The target is ribonuclease H from Oscillatoriales.

Target sequence: MSQLNGMTDHRLSEPVHQSSPIENAEFLAEIEATPPEYRSNLLKMMRLYRESVTQNLTVLPKNKPQPKPTQTLASHQSVQEIQNTPENSSKLQEVILYTDGACQGNPGPGGYGIVLIRGDHREELSGGFQFTTNNRMEMMAAIVGLEVLDKKSKVKLYSDSKYVVDAIEKGWAERWQANGWKRNKKELAMNPDLWEQLLKLCSQHQVKFVWVKGHAGNRENECCDRLAVQGCQQQNLLQDVGYENPEMQQISLF

Starting minibinder sequence: SLEELKRQATVRAVEVAFEFLKKGRYHLAEEVTQRLIDIREKYEGDDEKAIEEIRKLIAKYEKLL

Folding the sequences together gives this model.
């Protein structure tokens, strides 16, 4: 779990960020590459950014020339994407993920819990959604667990969800993706939005899913269950847009 | 001014979400995005509280970059 860092955010003197502004074209390109269910909020965020950066550029300097144009060479202050594939791909960091989902009512408020172990480092994560299903929270636990990895890793992922483990390890999710998400001639596979995200993340790492029997005394699986329940109970639950509006926000808002 | 500090905090929170987005970490990007939108709507007219909450958001998620 990413601890609440136990601090009050009290410093008005914190340093101003020094990187070049994100260009609109770059912003839009990343939004268009994102699954459709996220795009409405990302467009709102982009508009907030533009307003904030434009007003920030008009702040009166104390006798300094104010550059108006974007810099030709961006001062790259973000963490560079780690290019560990050429030199480090033969020795990947090893990660153990324990994951669990919970849902009150199914459908209903839901949460996920994750324990990440890497060497001597152990971290707990949780989150929650206003209205979702148990299977979606099991998938979300795996998705978030892989999302928090900052570089290509060799991952052993424990889940008590046969739905998730079998679909990945028996190749069902990949076949559904290749076949337009058709389970058979009459039915589509459920949760294609989350399967696409999970499969993409799995392709970025070396992941093995391992089924574990739930509630059988495994310490970390029990921790994940508690974290998932805590996630359901957070005050600021996210909306599971892919569940509640499977047609998503239309990309063609123009 | 408080408006300037709110703008700077907003810019930083967006940059954090954008870094997740560039790395294909879409759920993390969504969490930061939705929380930023919620904070600014909830504390419209209370810049000091908005800044405080945005900075907490940044501190929580920067650790995961």
């Amino acid at each position: 779990m990413s601890q609440l860092n136990g601090m009050t955010d009290h410093r008005l003197s914190e340093p101003v960020h020094q990187s070049s502004p994100i260009e609109n074209a770059e912003f839009l390109a990343e939004i268009e590459a994102t699954p459709p269910e996220y795009r409405s909020n990302l467009l709102k965020m982009m508009r907030l950014y533009r307003e904030s950066v434009t007003q920030n550029l008009t702040v009166l300097p104390k006798n300094k020339p104010q550059p108006k144009p974007t810099q030709t060479l961006a001062s790259h202050q973000s963490v560079q994407e780690i290019q560990n594939t050429p030199e480090n791909s033969s020795k990947l960091q090893e990660v153990i993920l324990y994951t669990d989902g919970a849902c009150q009512g199914n459908p209903g408020p839901g949460g996920y819990g994750i324990v990440l172990i890497r060497g001597d480092h152990r971290e707990e994560l949780s989150g929650g959604f206003q209205f979702t299903t148990n299977n979606r929270m099991e998938m979300m636990a795996a998705i978030v667990g892989l999302e928090v990895l900052d570089k290509k890793s060799k991952v052993k992922l424990y889940s008590d969800s046969k739905y998730v483990v079998d679909a990945i390890e028996k190749g069902w999710a990949e076949r559904w993706q290749a076949n337009g998400w058709k389970r058979n001639k009459k039915e589509l596979a459920m949760n294609p939005d989350l399967w696409e995200q999970l499969l993409k993340l799995c392709s970025q790492h070396q992941v093995k899913f391992v089924w574990v029997k739930g509630h059988a005394g495994n310490r970390e699986n029990e921790c994940c269950d508690r974290l998932a329940v805590q996630g359901c109970q957070q005050q600021n639950l996210l909306q599971d847009v892919g569940y509640e509006n499977p047609e998503m926000q239309q990309i063609s808002l123009f | 001014s408080l408006e300037e500090l709110k703008r700077q905090a907003t810019v930083r929170a967006v940059e954090v979400a954008f870094e997740f987005l560039k790395k294909g970490r879409y759920h993390l990007a969504e969490e930061v995005t939705q929380r930023l939108i919620d904070i600014r709507e909830k504390y419209e007219g209370d810049d000091e509280k908005a800044i405080e909450e945005i900075r907490k958001l940044i501190a929580k998620y920067e650790k995961l970059l």

All structures and binding effects described here are computational predictions, not experimental measurements.

## Round 1: K23->Y

K23, at the end of the binder's first helix, only grazed target Q204. With K23->Y, predicted affinity was higher, and the variant became the reference. The tyrosine brushed target T70, T72 and E81, while binder R7 lost contact with target Q55. Such light contacts do not clearly explain the gain.

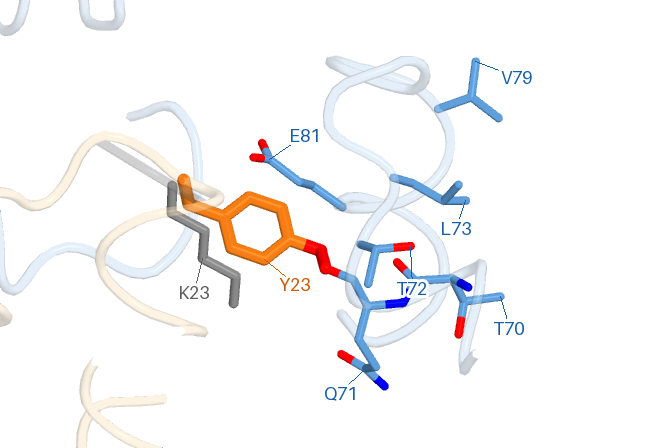
K23->Y near target T70, T72 and E81, with the old side chain gray, the new one orange and target residues blue. Only one of the repeated predictions is pictured each time, with dashes for its possible hydrogen bonds; the discussion ignores those that don't recur across predictions.

## Round 2: K42->Y/K56->L

These lysines, in the binder's second and third helices, had no persistent target contacts. The variant was predicted to bind much more weakly. Neither new residue engaged the target, and binder T10 lost its packing against target S52. Replacing charged residues with hydrophobic ones may have affected the helical bundle itself.

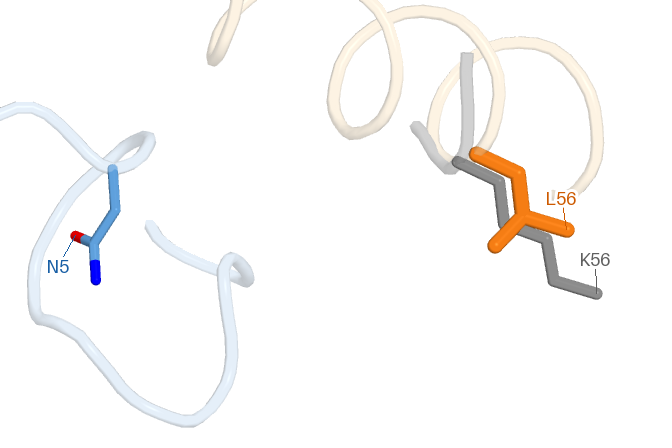
K56->L with target N5.

## Round 3: R7->K/R25->N

Binder R7 lay against target S52 and N56 and hydrogen-bonded to the S52 backbone. R25, in the binder's first loop, packed against target E147 and bonded to its backbone. The modelled interface deteriorated sharply.

K7 bonded to target Q55 instead, and N25 retained the E147 contacts. However, the binder shifted, separating its L28 from target E147 and its A17 from target M45. Either arginine may have helped hold the original position.

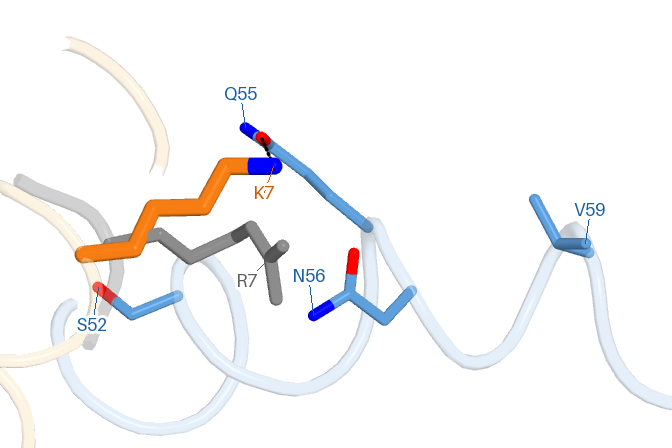
R7->K with target S52, Q55, N56 and V59.

## Round 4: V14->T/Q34->D

V14, in the binder's first helix, nestled against target F27, M45 and Y49. Q34, in the second, touched target L238 and hydrogen-bonded to the Q239 backbone. The pair was computed to be strongly unfavorable, and no reliable binding arrangement emerged. Threonine probably brought an unwelcome hydroxyl into a hydrophobic patch, while aspartate shortened and charged a polar contact; their effects cannot be separated.

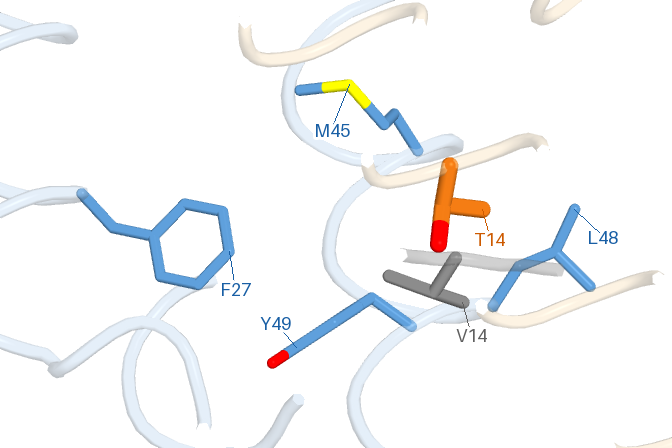
V14->T with target F27, M45, L48 and Y49.

## Round 5: Q34->N

Here binder Q34, the partner of target L238 and Q239, changed alone. Predicted affinity was lower. Asparagine still touched L238 but bonded to target N41 instead of Q239. The binder moved, and its E30 and R35 lost hydrogen bonds to target N41 and N236, respectively, although its E41 gained a salt bridge to target K44. Glutamine's extra methylene probably provided useful reach.

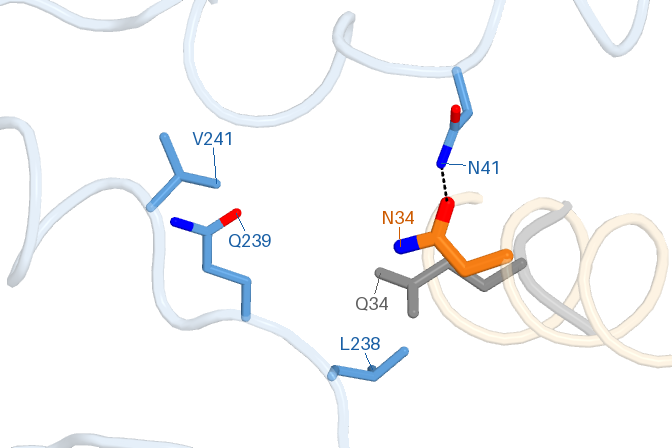
Q34->N with target N41, L238, Q239 and V241.

## Round 6: L64->N

L64, near the binder's C terminus, made only glancing contact with target V148. Asparagine there was predicted to weaken binding greatly. It found no lasting partner, and the binder shifted, losing contacts between its R25 and target E147 and between its T10 and target S52. Leucine may have supported the binder's own packing.

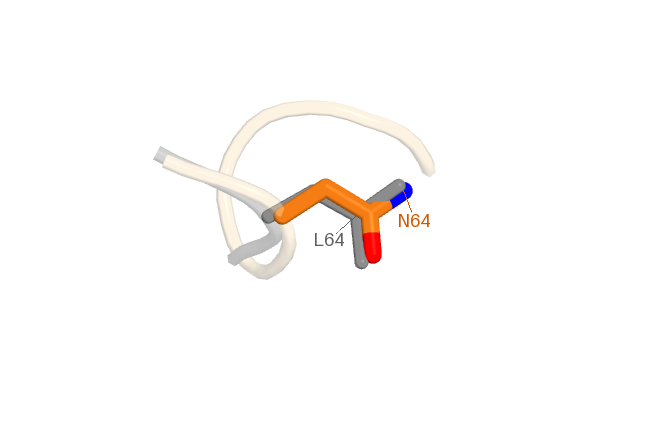
L64->N with the old binder overlaid on the new pose and no target residue near enough to draw.

## Round 7: R7->N/E15->P

In the binder's first helix, R7 contacted target S52 and N56, while E15 skimmed target S19 and I22. The modelled interface improved, and this variant, still carrying Y23, became the reference.

N7 packed against target S52 and Q55 and hydrogen-bonded to Q55, while P15 rested on target I22. Binder V11 and L36 also gained contacts with target V53 and M45, respectively. Proline often disrupts helices, but its nonpolar ring may have suited I22 better than glutamate did. Neither substitution can be credited individually.

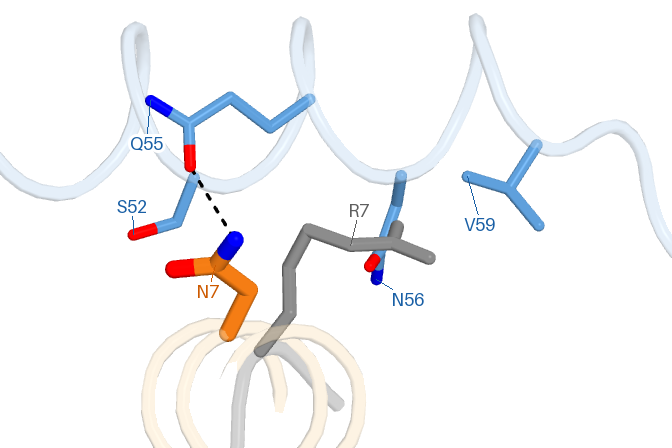
R7->N with target S52, Q55, N56 and V59.

## Round 8: E19->L

E19, in the binder's first helix, had no regular partner on the target. With leucine, predicted affinity fell far below that of the reference. L19 made no stable contact either. The binder repositioned, gaining polar contacts elsewhere but losing hydrogen bonds from its R25 to the backbone of target E147 and L149, and from its Y26 to target A33. The cause appeared indirect.

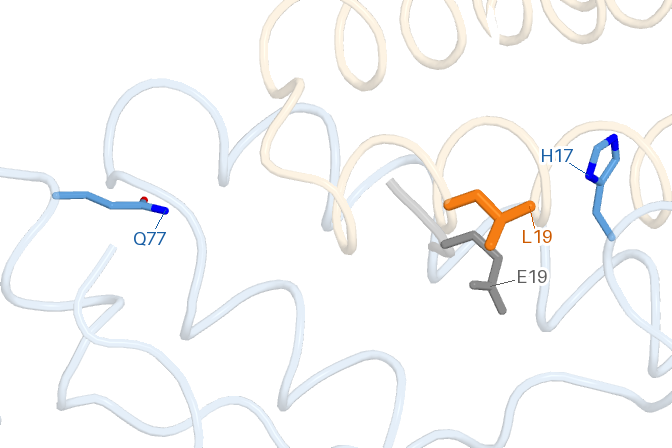
E19->L with target H17 and Q77.

## Round 9: E19->D

This substitution shortened the same noncontacting binder glutamate while preserving its charge. It was computed to be highly unfavorable. D19 scarcely reached target H17, and the shifted binder again lost its Y26 bond to target A33, along with V11 packing against target Y49. Charge alone was evidently insufficient, and leucine had already suggested that helix preference was too. Glutamate may have supplied both.

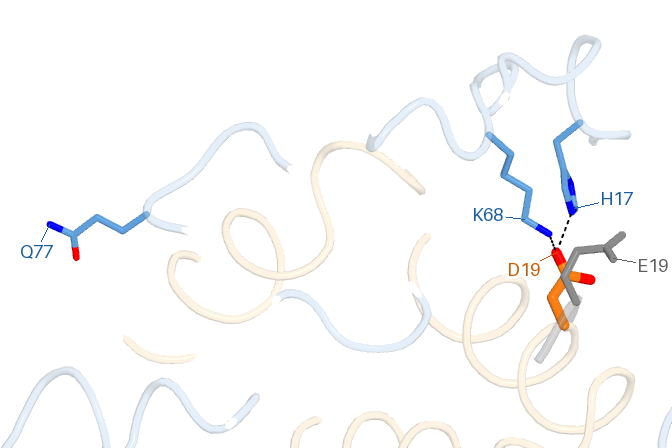
E19->D with target H17, K68 and Q77.

## Round 10: R12->Y/R40->Q

Binder R12, in the first helix, made no sustained target contact; R40, in the second, leaned on target L48. The variant was predicted to bind more weakly. Y12 found no partner, and Q40 still touched L48. As the binder shifted, its R25 lost the bond to target L149, while its Y26 gained one to target K200. The contacts did not reveal which substitution was responsible.

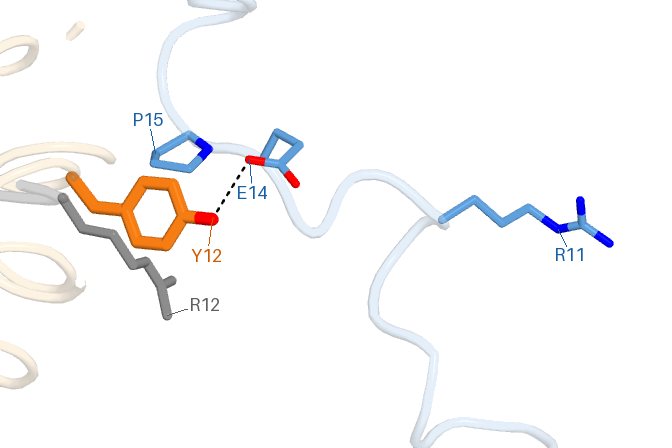
R12->Y with target R11, E14 and P15.

## Round 11: R40->E

This round reversed the charge of binder R40, beside target L48. The modelled interface deteriorated. E40 kept the L48 contact, but binder V11 lost target Y49, and binder R25 exchanged its backbone partner from target L149 to V148. Since glutamine had also preserved the L48 contact, arginine's length or positive charge may have mattered beyond simply touching that residue.

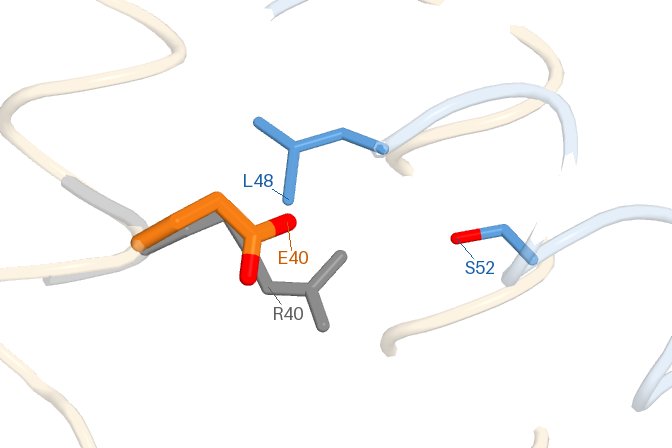
R40->E with target L48 and S52.

## Round 12: E48->R/E62->Q

Both glutamates lay in the binder's third helix, without consistent target contacts. Predicted affinity was much lower after their replacement. The new residues also stayed unengaged, and binder L21 lost contact with target E30. The more positive charge might have mattered, but the contacts offered little explanation.

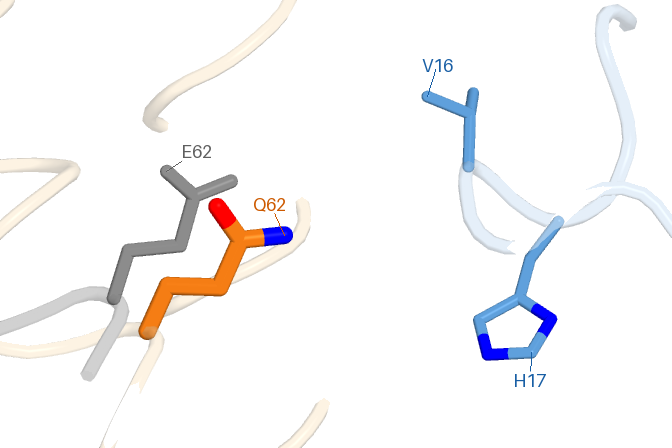
E62->Q with target V16 and H17.

## Round 13: V11->H

V11, in the binder's first helix, fitted against target Y49, S52 and V53. Histidine was computed to be unfavorable. It retained only Y49, and the binder moved, gaining hydrogen bonds elsewhere but losing packing between its L21 and target E30 and between its E31 and target L238. The larger, polar ring probably fitted this site less well than compact valine.

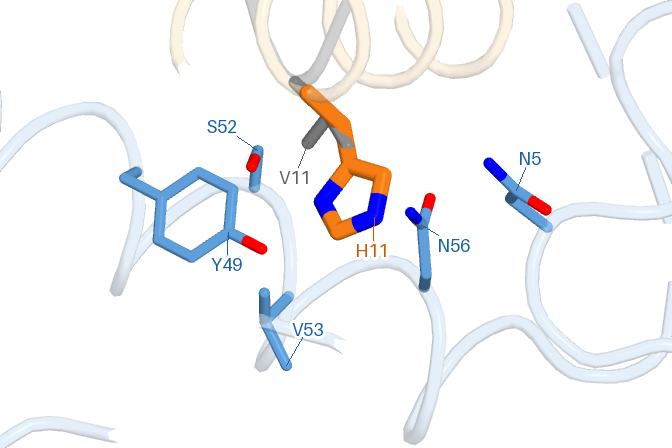
V11->H with target Y49, S52, V53 and N56.

## Round 14: T10->S

Binder T10, also in the first helix, sat against target L48 and S52. The serine variant was predicted to bind far more weakly. S10 lost L48 and only brushed S52. The binder shifted, breaking contacts that included its E31 hydrogen bond to target Y112. Threonine's methyl group probably helped seat the helix.

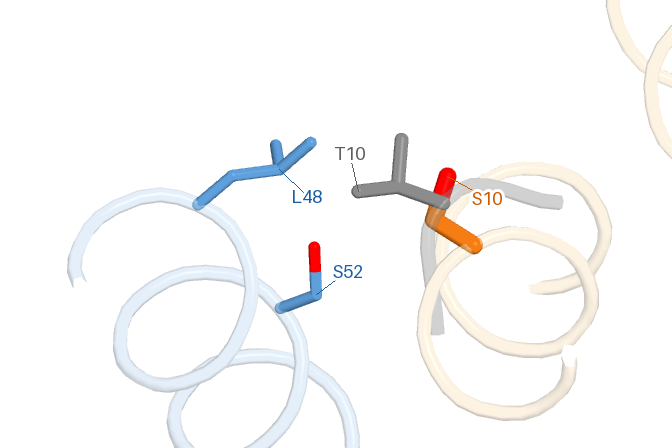
T10->S with target L48 and S52.

## Round 15: N7->R/E30->P

Binder N7 touched target S52 and hydrogen-bonded to Q55. Binder E30, in the second helix, lay against target Y38 and bonded to N41. Predicted affinity dropped steeply, and the variant had no dependable bound position. Arginine had been accommodated at position 7 earlier, making proline the likelier cause, though this was not isolated. It removed a hydrogen-bonding side chain and could have distorted the helix.

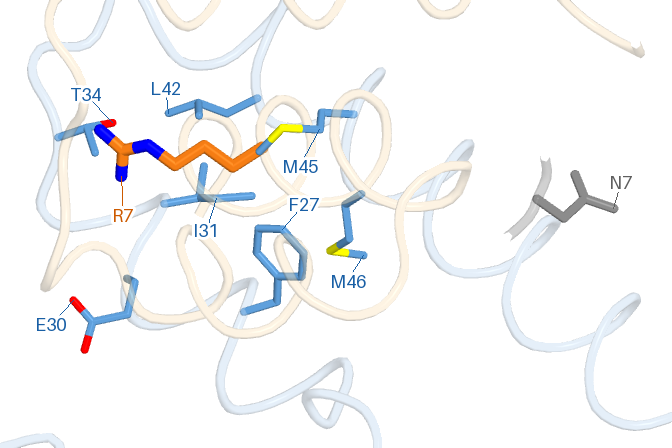
N7->R near target F27, E30, L42 and M45, with the variant overlaid on the earlier design's pose.

## The resulting design

The best design came from round 7 and carried R7->N/E15->P/K23->Y. It had a confidently modelled interface and was predicted to bind much more tightly than the starting binder.

Final sequence: SLEELKNQATVRAVPVAFEFLKYGRYHLAEEVTQRLIDIREKYEGDDEKAIEEIRKLIAKYEKLL

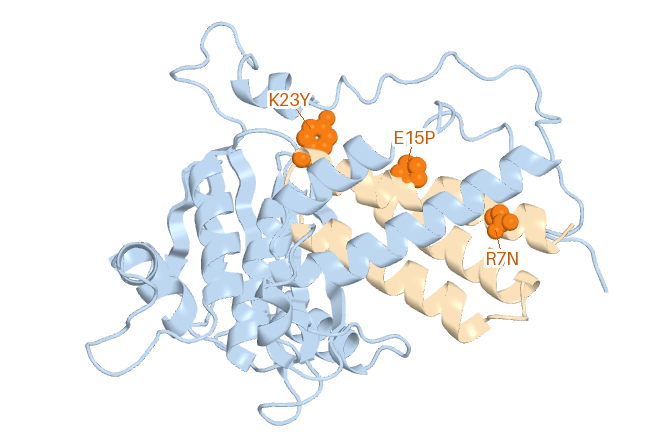
The final complex, with the target pale blue, the binder pale orange and side chains differing from the start shown as orange spheres.

## What the predictions favor

Along the binder's first helix, the predictions favor compact side chains with nonpolar surface: T10 against target L48 and S52, V11 against Y49 and V53, and probably V14 against F27 and M45. Binder N7 beside target Q55 and P15 beside target I22 are favored as a pair, and tyrosine is preferred to lysine at binder position 23.

In the loop and second helix, the models place binder R25 through L28 around target E147, held partly by backbone hydrogen bonds. Binder F18, Y26 and H27 supply ring packing, although they were never varied. Long polar side chains appear suitable farther along: E30 reaching target N41, Q34 reaching Q239, and R40 lying against L48.

The predictions argue against shortening binder T10 or Q34, putting a bulky polar ring at 11, reversing the charge at 40, and probably placing proline at 30. They also favor keeping binder E19 and L64, since even residues with little target contact can influence the modelled fit.